The target was the Clp protease adapter protein ClpS from Phycisphaerales: MVTAAPRSKTDTRNRTKQPRLWHVILLDDDHHTYEYVIEMMMLVFAHSIERGFEIAETVDSEGRAICLTTHLELAELKREQMTSLGPDPRMEESAGPMTVLLEPADDGDDA

The starting design was a 65-residue minibinder: MKNKVKLDSLDAKEDGLLSYLKLVEWAIKNEKENPIVYGLAVMGRVMVKKRIKEVREEKKRKAKQ

Modelled complex:
Amino acid sequence: MVTAAPRSKTDTRNRTKQPRLWHVILLDDDHHTYEYVIEMMMLVFAHSIERGFEIAETVDSEGRAICLTTHLELAELKREQMTSLGPDPRMEESAGPMTVLLEPADDGDDA
Amino acid sequence: MKNKVKLDSLDAKEDGLLSYLKLVEWAIKNEKENPIVYGLAVMGRVMVKKRIKEVREEKKRKAKQ
Repeated sequence: MVTAAPRSKTDTRNRTKQPRLWHVILLDDDHHTYEYVIEMMMLVFAHSIERGFEIAETVDSEGRAICLTTHLELAELKREQMTSLGPDPRMEESAGPMTVLLEPADDGDDA
Repeated sequence: MKNKVKLDSLDAKEDGLLSYLKLVEWAIKNEKENPIVYGLAVMGRVMVKKRIKEVREEKKRKAKQ
């Protein structure tokens, strides 16, 4: 007879706990240029021009890229900074910022 | 994304850094009422001037080889 499920209360704890680290993710679109993305990486994240180019290539080829992985408060600030840059002045059809997502980077239970 | 660029030479790196320098200097002059952009631009100018100097020194070193 199996009357007690071995389910631990830690499973519900994991689902309700804020992750320690979050990815700041930039999504591709057709309304911003490579230069805009590279400049965003240097301006917002202080990435080198080389790292900014790598991130831009990843956005272009994969549709998305991680710009930084950090704790939630800074990740939220970075998203706000990125969206404050607005449209790409090099493109008439650019009407606003690129899309930025925050996604959990870990499951919140690693040491 | 549009207008893919290449960063495959020191000249291309310098050109990109100089374009960015123009952007941050414009922002310092014109975005004073946006403290988010202004503060980022002030810090960005310091960093990019240092990087431009480094790239120019590397170009000079390679030109002597």

The site combined a partly acidic helical surface with adjoining loops. The binder's N-terminal loop ran along it, with Met1 against the target's Tyr34, Val37, Ala56, Val59 and Asp60. The backbone of the binder's first two residues hydrogen-bonded to the target's Asp28, Asp29, His32 and Tyr34. The binder's first helix faced target residues including Glu39, Leu43 and Glu50, and its second reached target Leu43 and Gln81.

All structures and outcomes here are computed predictions of the interface, not laboratory measurements. Each step made substitutions in the running best binder and was compared with it.

## Step 1: Positions 2, 7 and 37

K2F/L7K/V37I was predicted to diminish binding sharply. In the binder's loop, Lys2 had lain against target Asp30 and Met91, and Leu7 against target Ile49, Glu50 and Phe53. The binder's Val37, in the second helix, had no consistent partner. The variant could not be placed reliably, so its contacts were unknown. Removing a positive charge near an aspartate and bringing one to a largely nonpolar patch were both plausible costs.

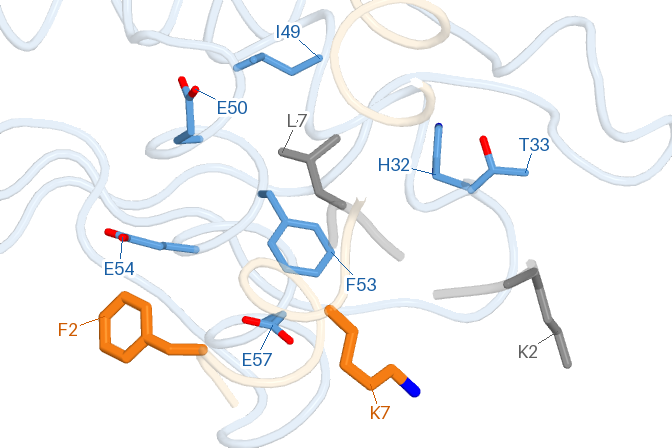
K2F and L7K, with the variant laid onto the earlier pose near target His32, Thr33, Ile49 and Phe53; old side chains are gray, new ones orange and target residues blue. Dashes in these pictures mark polar contacts in a single prediction; the text follows the consensus of the predictions, so the two can differ.

## Step 2: Positions 2 and 4

With K2R/K4Y, the modelled interface deteriorated greatly. The binder's Arg2 kept the backbone hydrogen bonds and the contact with target Met91, but lost target Asp30. Its Tyr4 only grazed target Tyr34, against which the lysine had rested. The binder's Val5 gained contact with target Glu35, but the loop may have accommodated the larger side chains poorly.

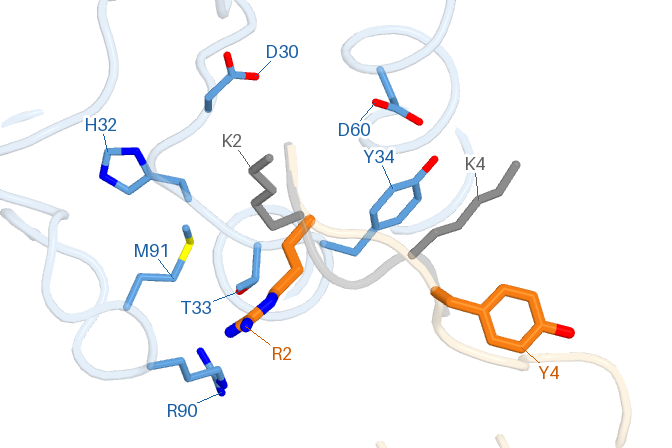
K2R and K4Y near target Asp30, Tyr34, Asp60 and Met91.

## Step 3: Position 4

K4A alone was expected to reduce affinity. The binder's Ala4 still touched target Tyr34, so the contacts did not explain the loss. The lysine's positive charge may have mattered, with target Glu57 and Asp60 nearby.

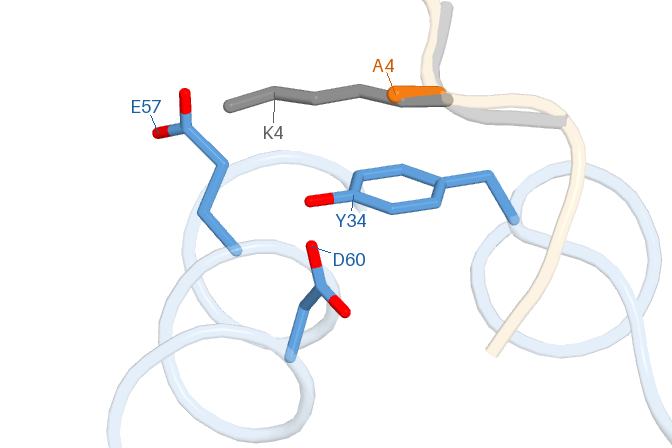
K4A beside target Tyr34, Glu57 and Asp60.

## Step 4: Positions 4 and 17

The modelled interaction got much weaker with K4Y/L17A, and no dependable binding geometry emerged. The binder again gave up Lys4, and also shortened Leu17, which had reached from the first helix to target Ile49. Either the lost charge or the lost hydrophobic surface could have contributed.

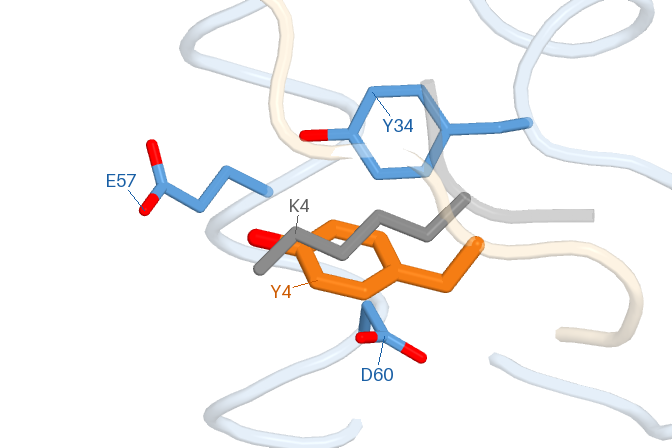
K4Y beside target Tyr34, Glu57 and Asp60.

## Step 5: Positions 3 and 4

N3F/K4W made the modelled interface deteriorate severely. The binder's Asn3 and Lys4 had rested on target Thr33 and Tyr34, respectively, but the variant's position was too uncertain to assign contacts. Adjacent aromatic rings may have crowded a closely fitted loop. The starting design remained the running best.

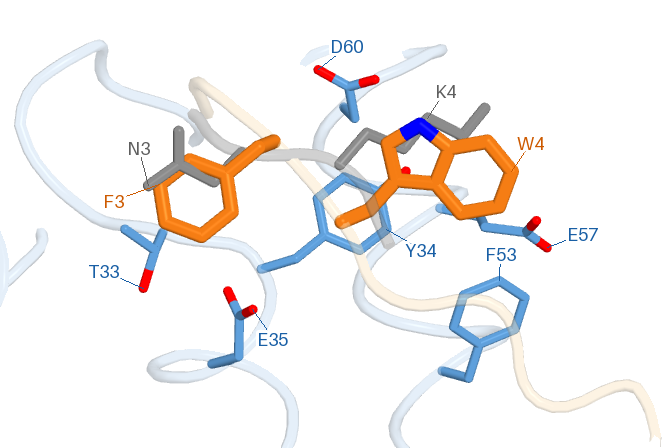
N3F and K4W near target Thr33, Tyr34, Phe53 and Glu57.

## Step 6: Positions 13 and 23

K13Y/L23F, both in the first helix, was predicted to boost binding. The binder's Tyr13 stayed against target Glu50, though without the lysine's salt bridge. Its Phe23 kept the leucine's contact with target Glu39 and extended to target Leu43, a suitable partner for a nonpolar ring.

The binder's Asn34 also gained a hydrogen bond to the backbone of target Ser84, which the binder's Ile36 and Val37 now touched. This broader footprint may have outweighed the lost ion pair. Both substitutions were carried forward.

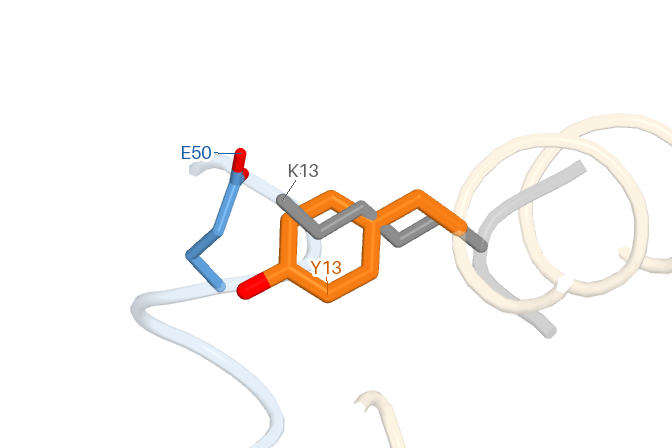
K13Y beside target Glu50.

## Step 7: Positions 13, 23 and 27

The modelled interface improved with Y13I/F23H/A27R. The binder's Ile13 remained against target Glu50, while its His23 kept target Glu39 but lost target Leu43. Farther along the first helix, Ala27 had lacked a stable contact. Arginine there formed a salt bridge with target Glu39 and a hydrogen bond to the backbone of target Leu85.

A long side chain ending in a positively charged hydrogen-bond donor suited those partners, although its contribution was not isolated. This variant became the running best.

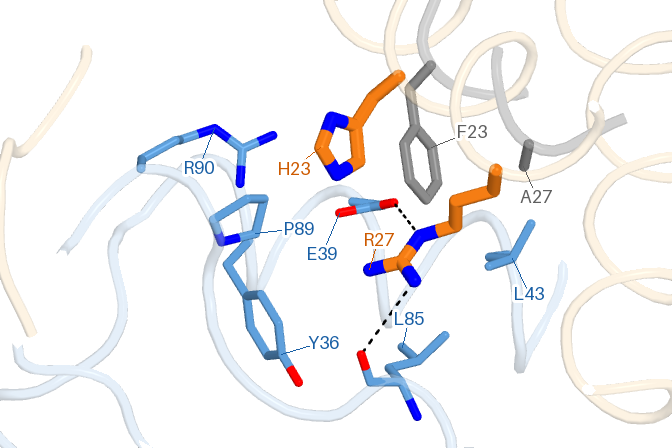
F23H and A27R near target Glu39, Leu43, Leu85 and Arg90.

## Step 8: Positions 17 and 47

L17D/M47E left predicted binding essentially unchanged. Where the binder's Leu17 had leaned on target Ile49, aspartate only brushed that residue and target Met42. In the second helix, Glu47 lost the methionine's contact with target Ala46, and Ile36 left target Ser84. These contacts were apparently dispensable in this combination, but the substitutions were not kept.

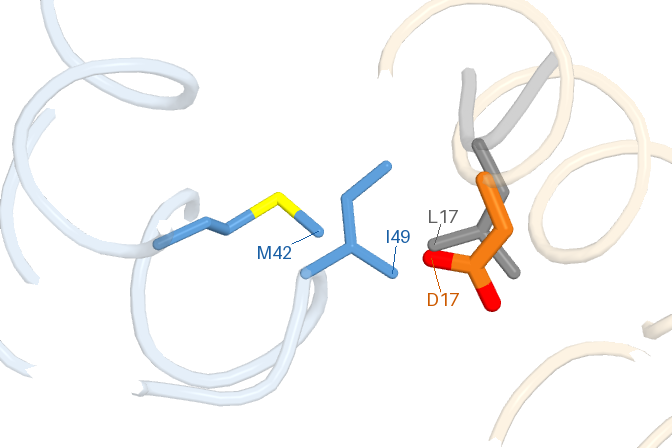
L17D near target Met42 and Ile49.

## Step 9: Positions 7 and 36

After L7V/I36V, the modelled interaction was about as strong as before. The binder's Val7 still met target Ile49 and Phe53. Its Val36 retained target Gln81 but no longer reached target Glu80 or Ser84, and its Val5 lost target Tyr34 and Phe53. Smaller hydrophobic side chains thus seemed tolerable at both substituted positions, and the running best stood.

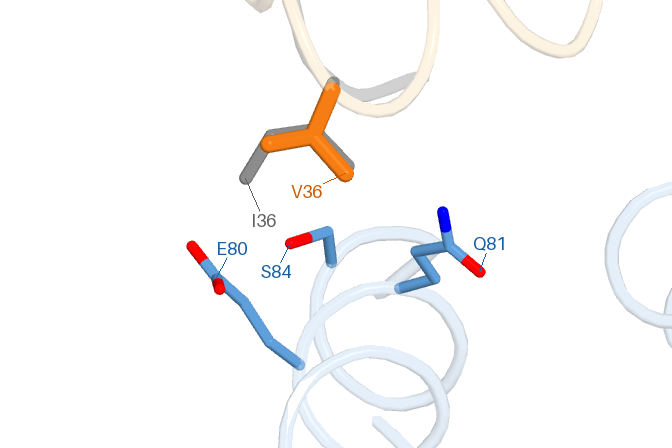
I36V near target Glu80, Gln81 and Ser84.

## Step 10: Positions 40 and 47

L40E/M47D was expected to reduce affinity drastically, and the binder had no reliable placement. Its Leu40 had sat against target Leu43 and Gln81, and its Met47 against target Ala46. Since an acid at position 47 had been tolerated in step 8, suspicion fell on position 40, where a carboxylate would face a hydrophobic side chain. That substitution was not tested alone.

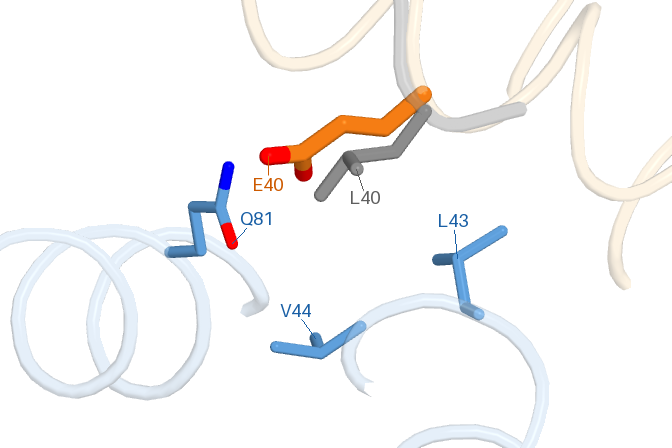
L40E, with the variant laid onto the earlier pose near target Leu43, Val44 and Gln81.

## Step 11: Positions 2, 36 and 44

The modelled interaction got far weaker with K2E/I36F/G44S, leaving the binder's orientation unresolved. Glutamate at binder position 2 might have repelled target Asp30, the lysine's former neighbour. In the second helix, phenylalanine added bulk where Ile36 had met target Glu80, Gln81 and Ser84, and serine replaced a glycine with no regular target contact. Their effects could not be separated.

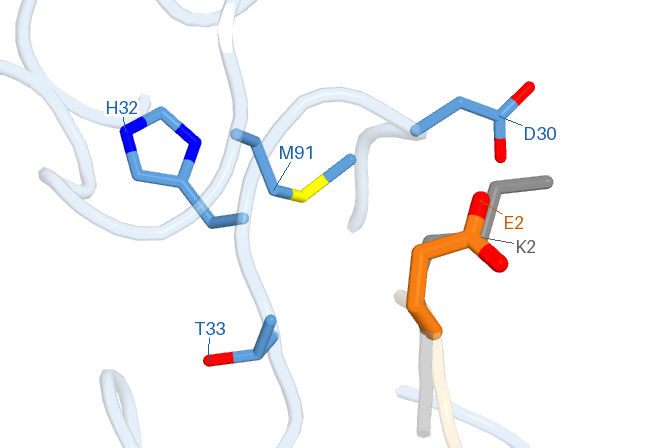
K2E near target Asp30, His32, Thr33 and Met91.

## Step 12: Position 23

H23R alone was expected to enhance affinity. The binder's histidine had merely rested against target Glu39, whereas arginine added a salt bridge to it and reached target Pro89. The ion pair probably outweighed both the like charge of nearby target Arg90 and the loss of contacts from binder Ile13 to target Glu50 and binder Ile36 to target Ser84. Arg23 joined the running best, so that both it and Arg27 engaged target Glu39.

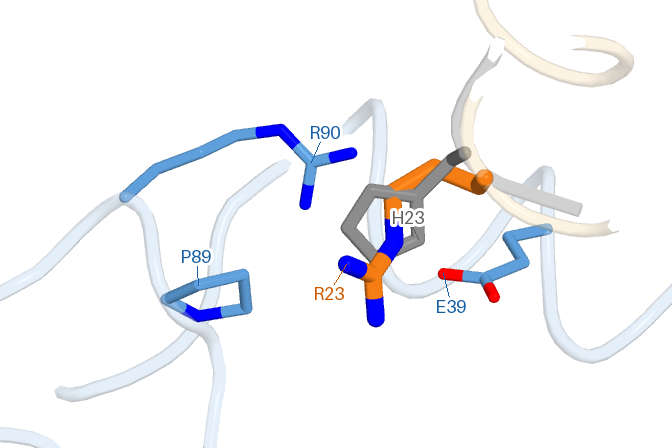
H23R near target Glu39, Pro89 and Arg90.

## Step 13: Positions 1 and 37

With M1S/V37L, the modelled interface deteriorated. The binder's Leu37 touched target Ser84 and Leu85 just as valine had, but its Ser1 retained none of the methionine's contacts. The binder's Lys2 lost target Asp30 and its backbone hydrogen bonds, while Lys2 and Lys4 formed new salt bridges with target Asp28 and Asp60, respectively. This rearrangement suggested that methionine's hydrophobic side chain had held the loop in register.

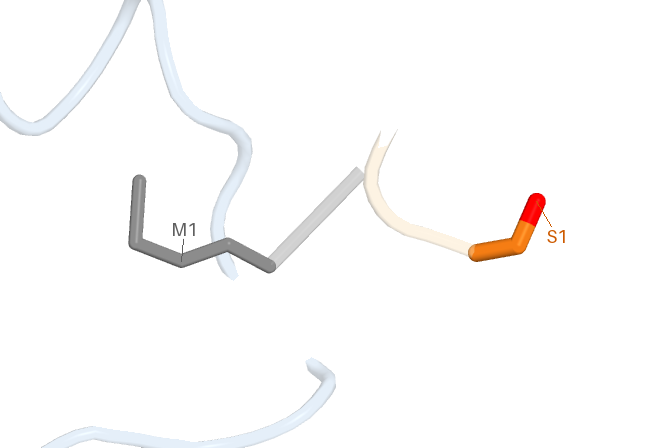
M1S, with the old binder laid onto the new pose and no target residue near enough to be drawn.

## Step 14: Position 13

I13R by itself was predicted to diminish binding greatly. The binder's Ile13 had only skimmed target Ile49 and Glu50, and arginine found no lasting partner. Elsewhere, the binder's Met1 lost target Asp60, its Val5 lost target Tyr34, and its Arg23 lost the salt bridge to target Glu39. The effect therefore seemed indirect, perhaps a shift in how the binder sat. Charge alone was a doubtful explanation, since lysine here had paired with target Glu50 in the starting design.

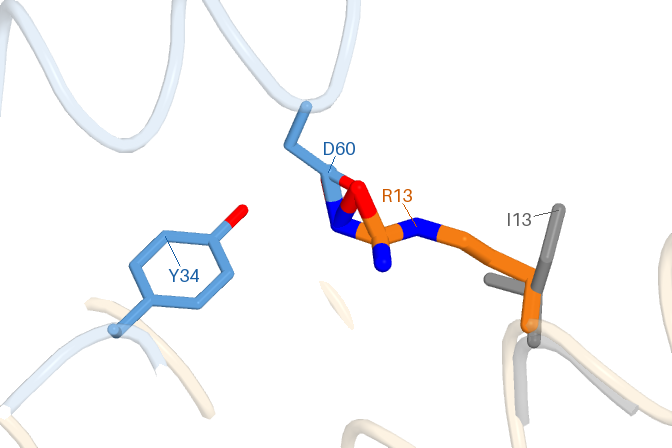
I13R, with the old binder laid onto the new pose and target Tyr34 and Asp60 drawn.

## Step 15: Positions 3, 27 and 37

The modelled interaction got weaker with N3I/R27I/V37W. The binder's Ile3 kept the contact with target Thr33. Its Trp37 added target Leu43 and Val44 to the valine's partners and hydrogen-bonded to target Ser84. Its Ile27, however, only grazed target Leu43, giving up the arginine's bonds to target Glu39 and Leu85.

The binder's Arg23 also moved away from target Pro89 and Arg90, and its Ile36 from target Glu80. The added aromatic surface apparently could not offset these losses.

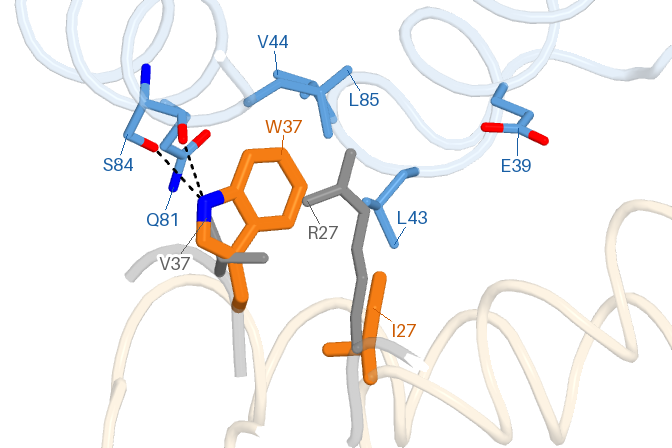
R27I and V37W near target Glu39, Leu43, Val44, Ser84 and Leu85.

## Step 16: Positions 3, 17 and 40

N3S/L17V/L40I caused a large deterioration of the modelled interface. The binder's Ser3 and Val17 kept their respective partners, target Thr33 and Ile49. Its Ile40 retained target Gln81 but lost the leucine's contacts with target Leu43 and Val44.

The binder's Tyr20 also shifted toward target Glu35, Ile38 and Ile49, abandoning target Leu43 and the hydrogen bond to its backbone. Isoleucine branches closer to the backbone than leucine, and that difference in shape may have unsettled this patch.

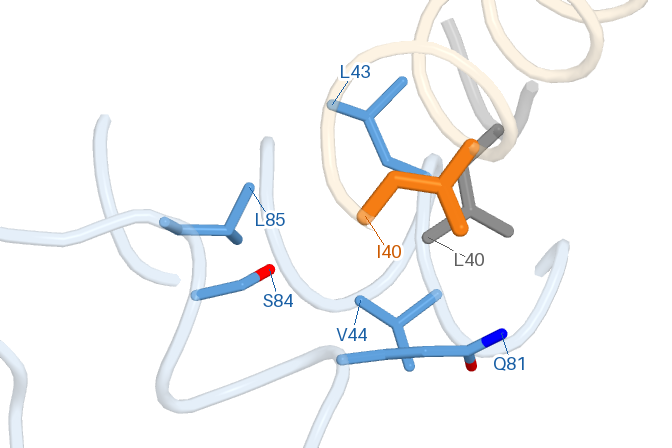
L40I near target Leu43, Val44 and Gln81.

## Step 17: Positions 5, 23 and 37

V5G/R23L/V37I was expected to reduce affinity. The binder's Val5 had lain against target Tyr34 and Phe53, whereas glycine scarcely reached the latter. Its Leu23 still touched target Glu39, but without the salt bridge or the contact with target Pro89. Its Ile37 preserved the contacts with target Ser84 and Leu85, and its Lys4 gained one with target Glu57. The lost ion pair and the thinner cover on the aromatic rings were both likely contributors.

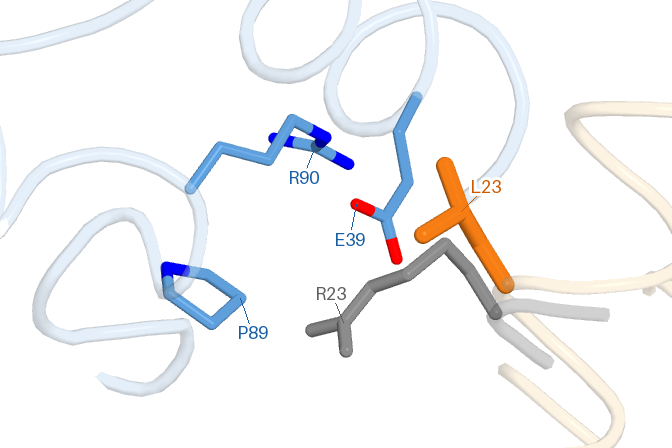
R23L near target Glu39, Pro89 and Arg90.

## The overall best design

The design from step 12 was the overall best: MKNKVKLDSLDAIEDGLLSYLKRVEWRIKNEKENPIVYGLAVMGRVMVKKRIKEVREEKKRKAKQ

It differed from the start by K13I/L23R/A27R, all in the first helix. Its interface was confidently modelled, and its predicted binding was far stronger than that of the starting design.

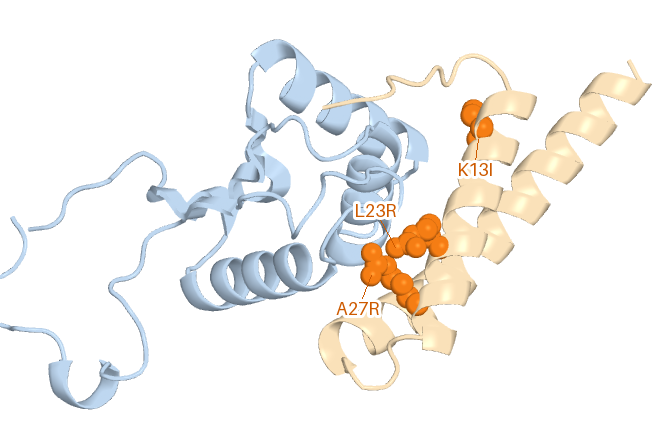
The final complex, with the target pale blue, the binder pale orange and the side chains that differ from the start as orange spheres.

## What the target favored

The predictions favored long, positively charged side chains around target Glu39. Arginine at binder position 23 had direct support from a single substitution. Arginine at position 27, tested only alongside other changes, bridged that glutamate and the backbone of target Leu85.

They also favored the original binder loop, with Met1 in its largely hydrophobic niche, Lys2 hydrogen-bonding through its backbone, and Val5 against the target's aromatic rings. The binder's Lys4, which formed a salt bridge with target Glu57 in the final model, was preferred to alanine. Around target Leu43, the favored arrangement combined the binder's hydrogen-bonding Tyr20 with its nonpolar Leu40. Binder positions 7, 17, 36 and 47 tolerated some variation.

The changes to avoid, on these predictions, were arginine at binder position 13 and removal of the lysine at position 4. Combined substitutions also argued, less directly, against aromatics at binder positions 2 to 4, serine at position 1, glutamate at position 2, glutamate or isoleucine at position 40, and nonpolar replacements for the arginines facing target Glu39.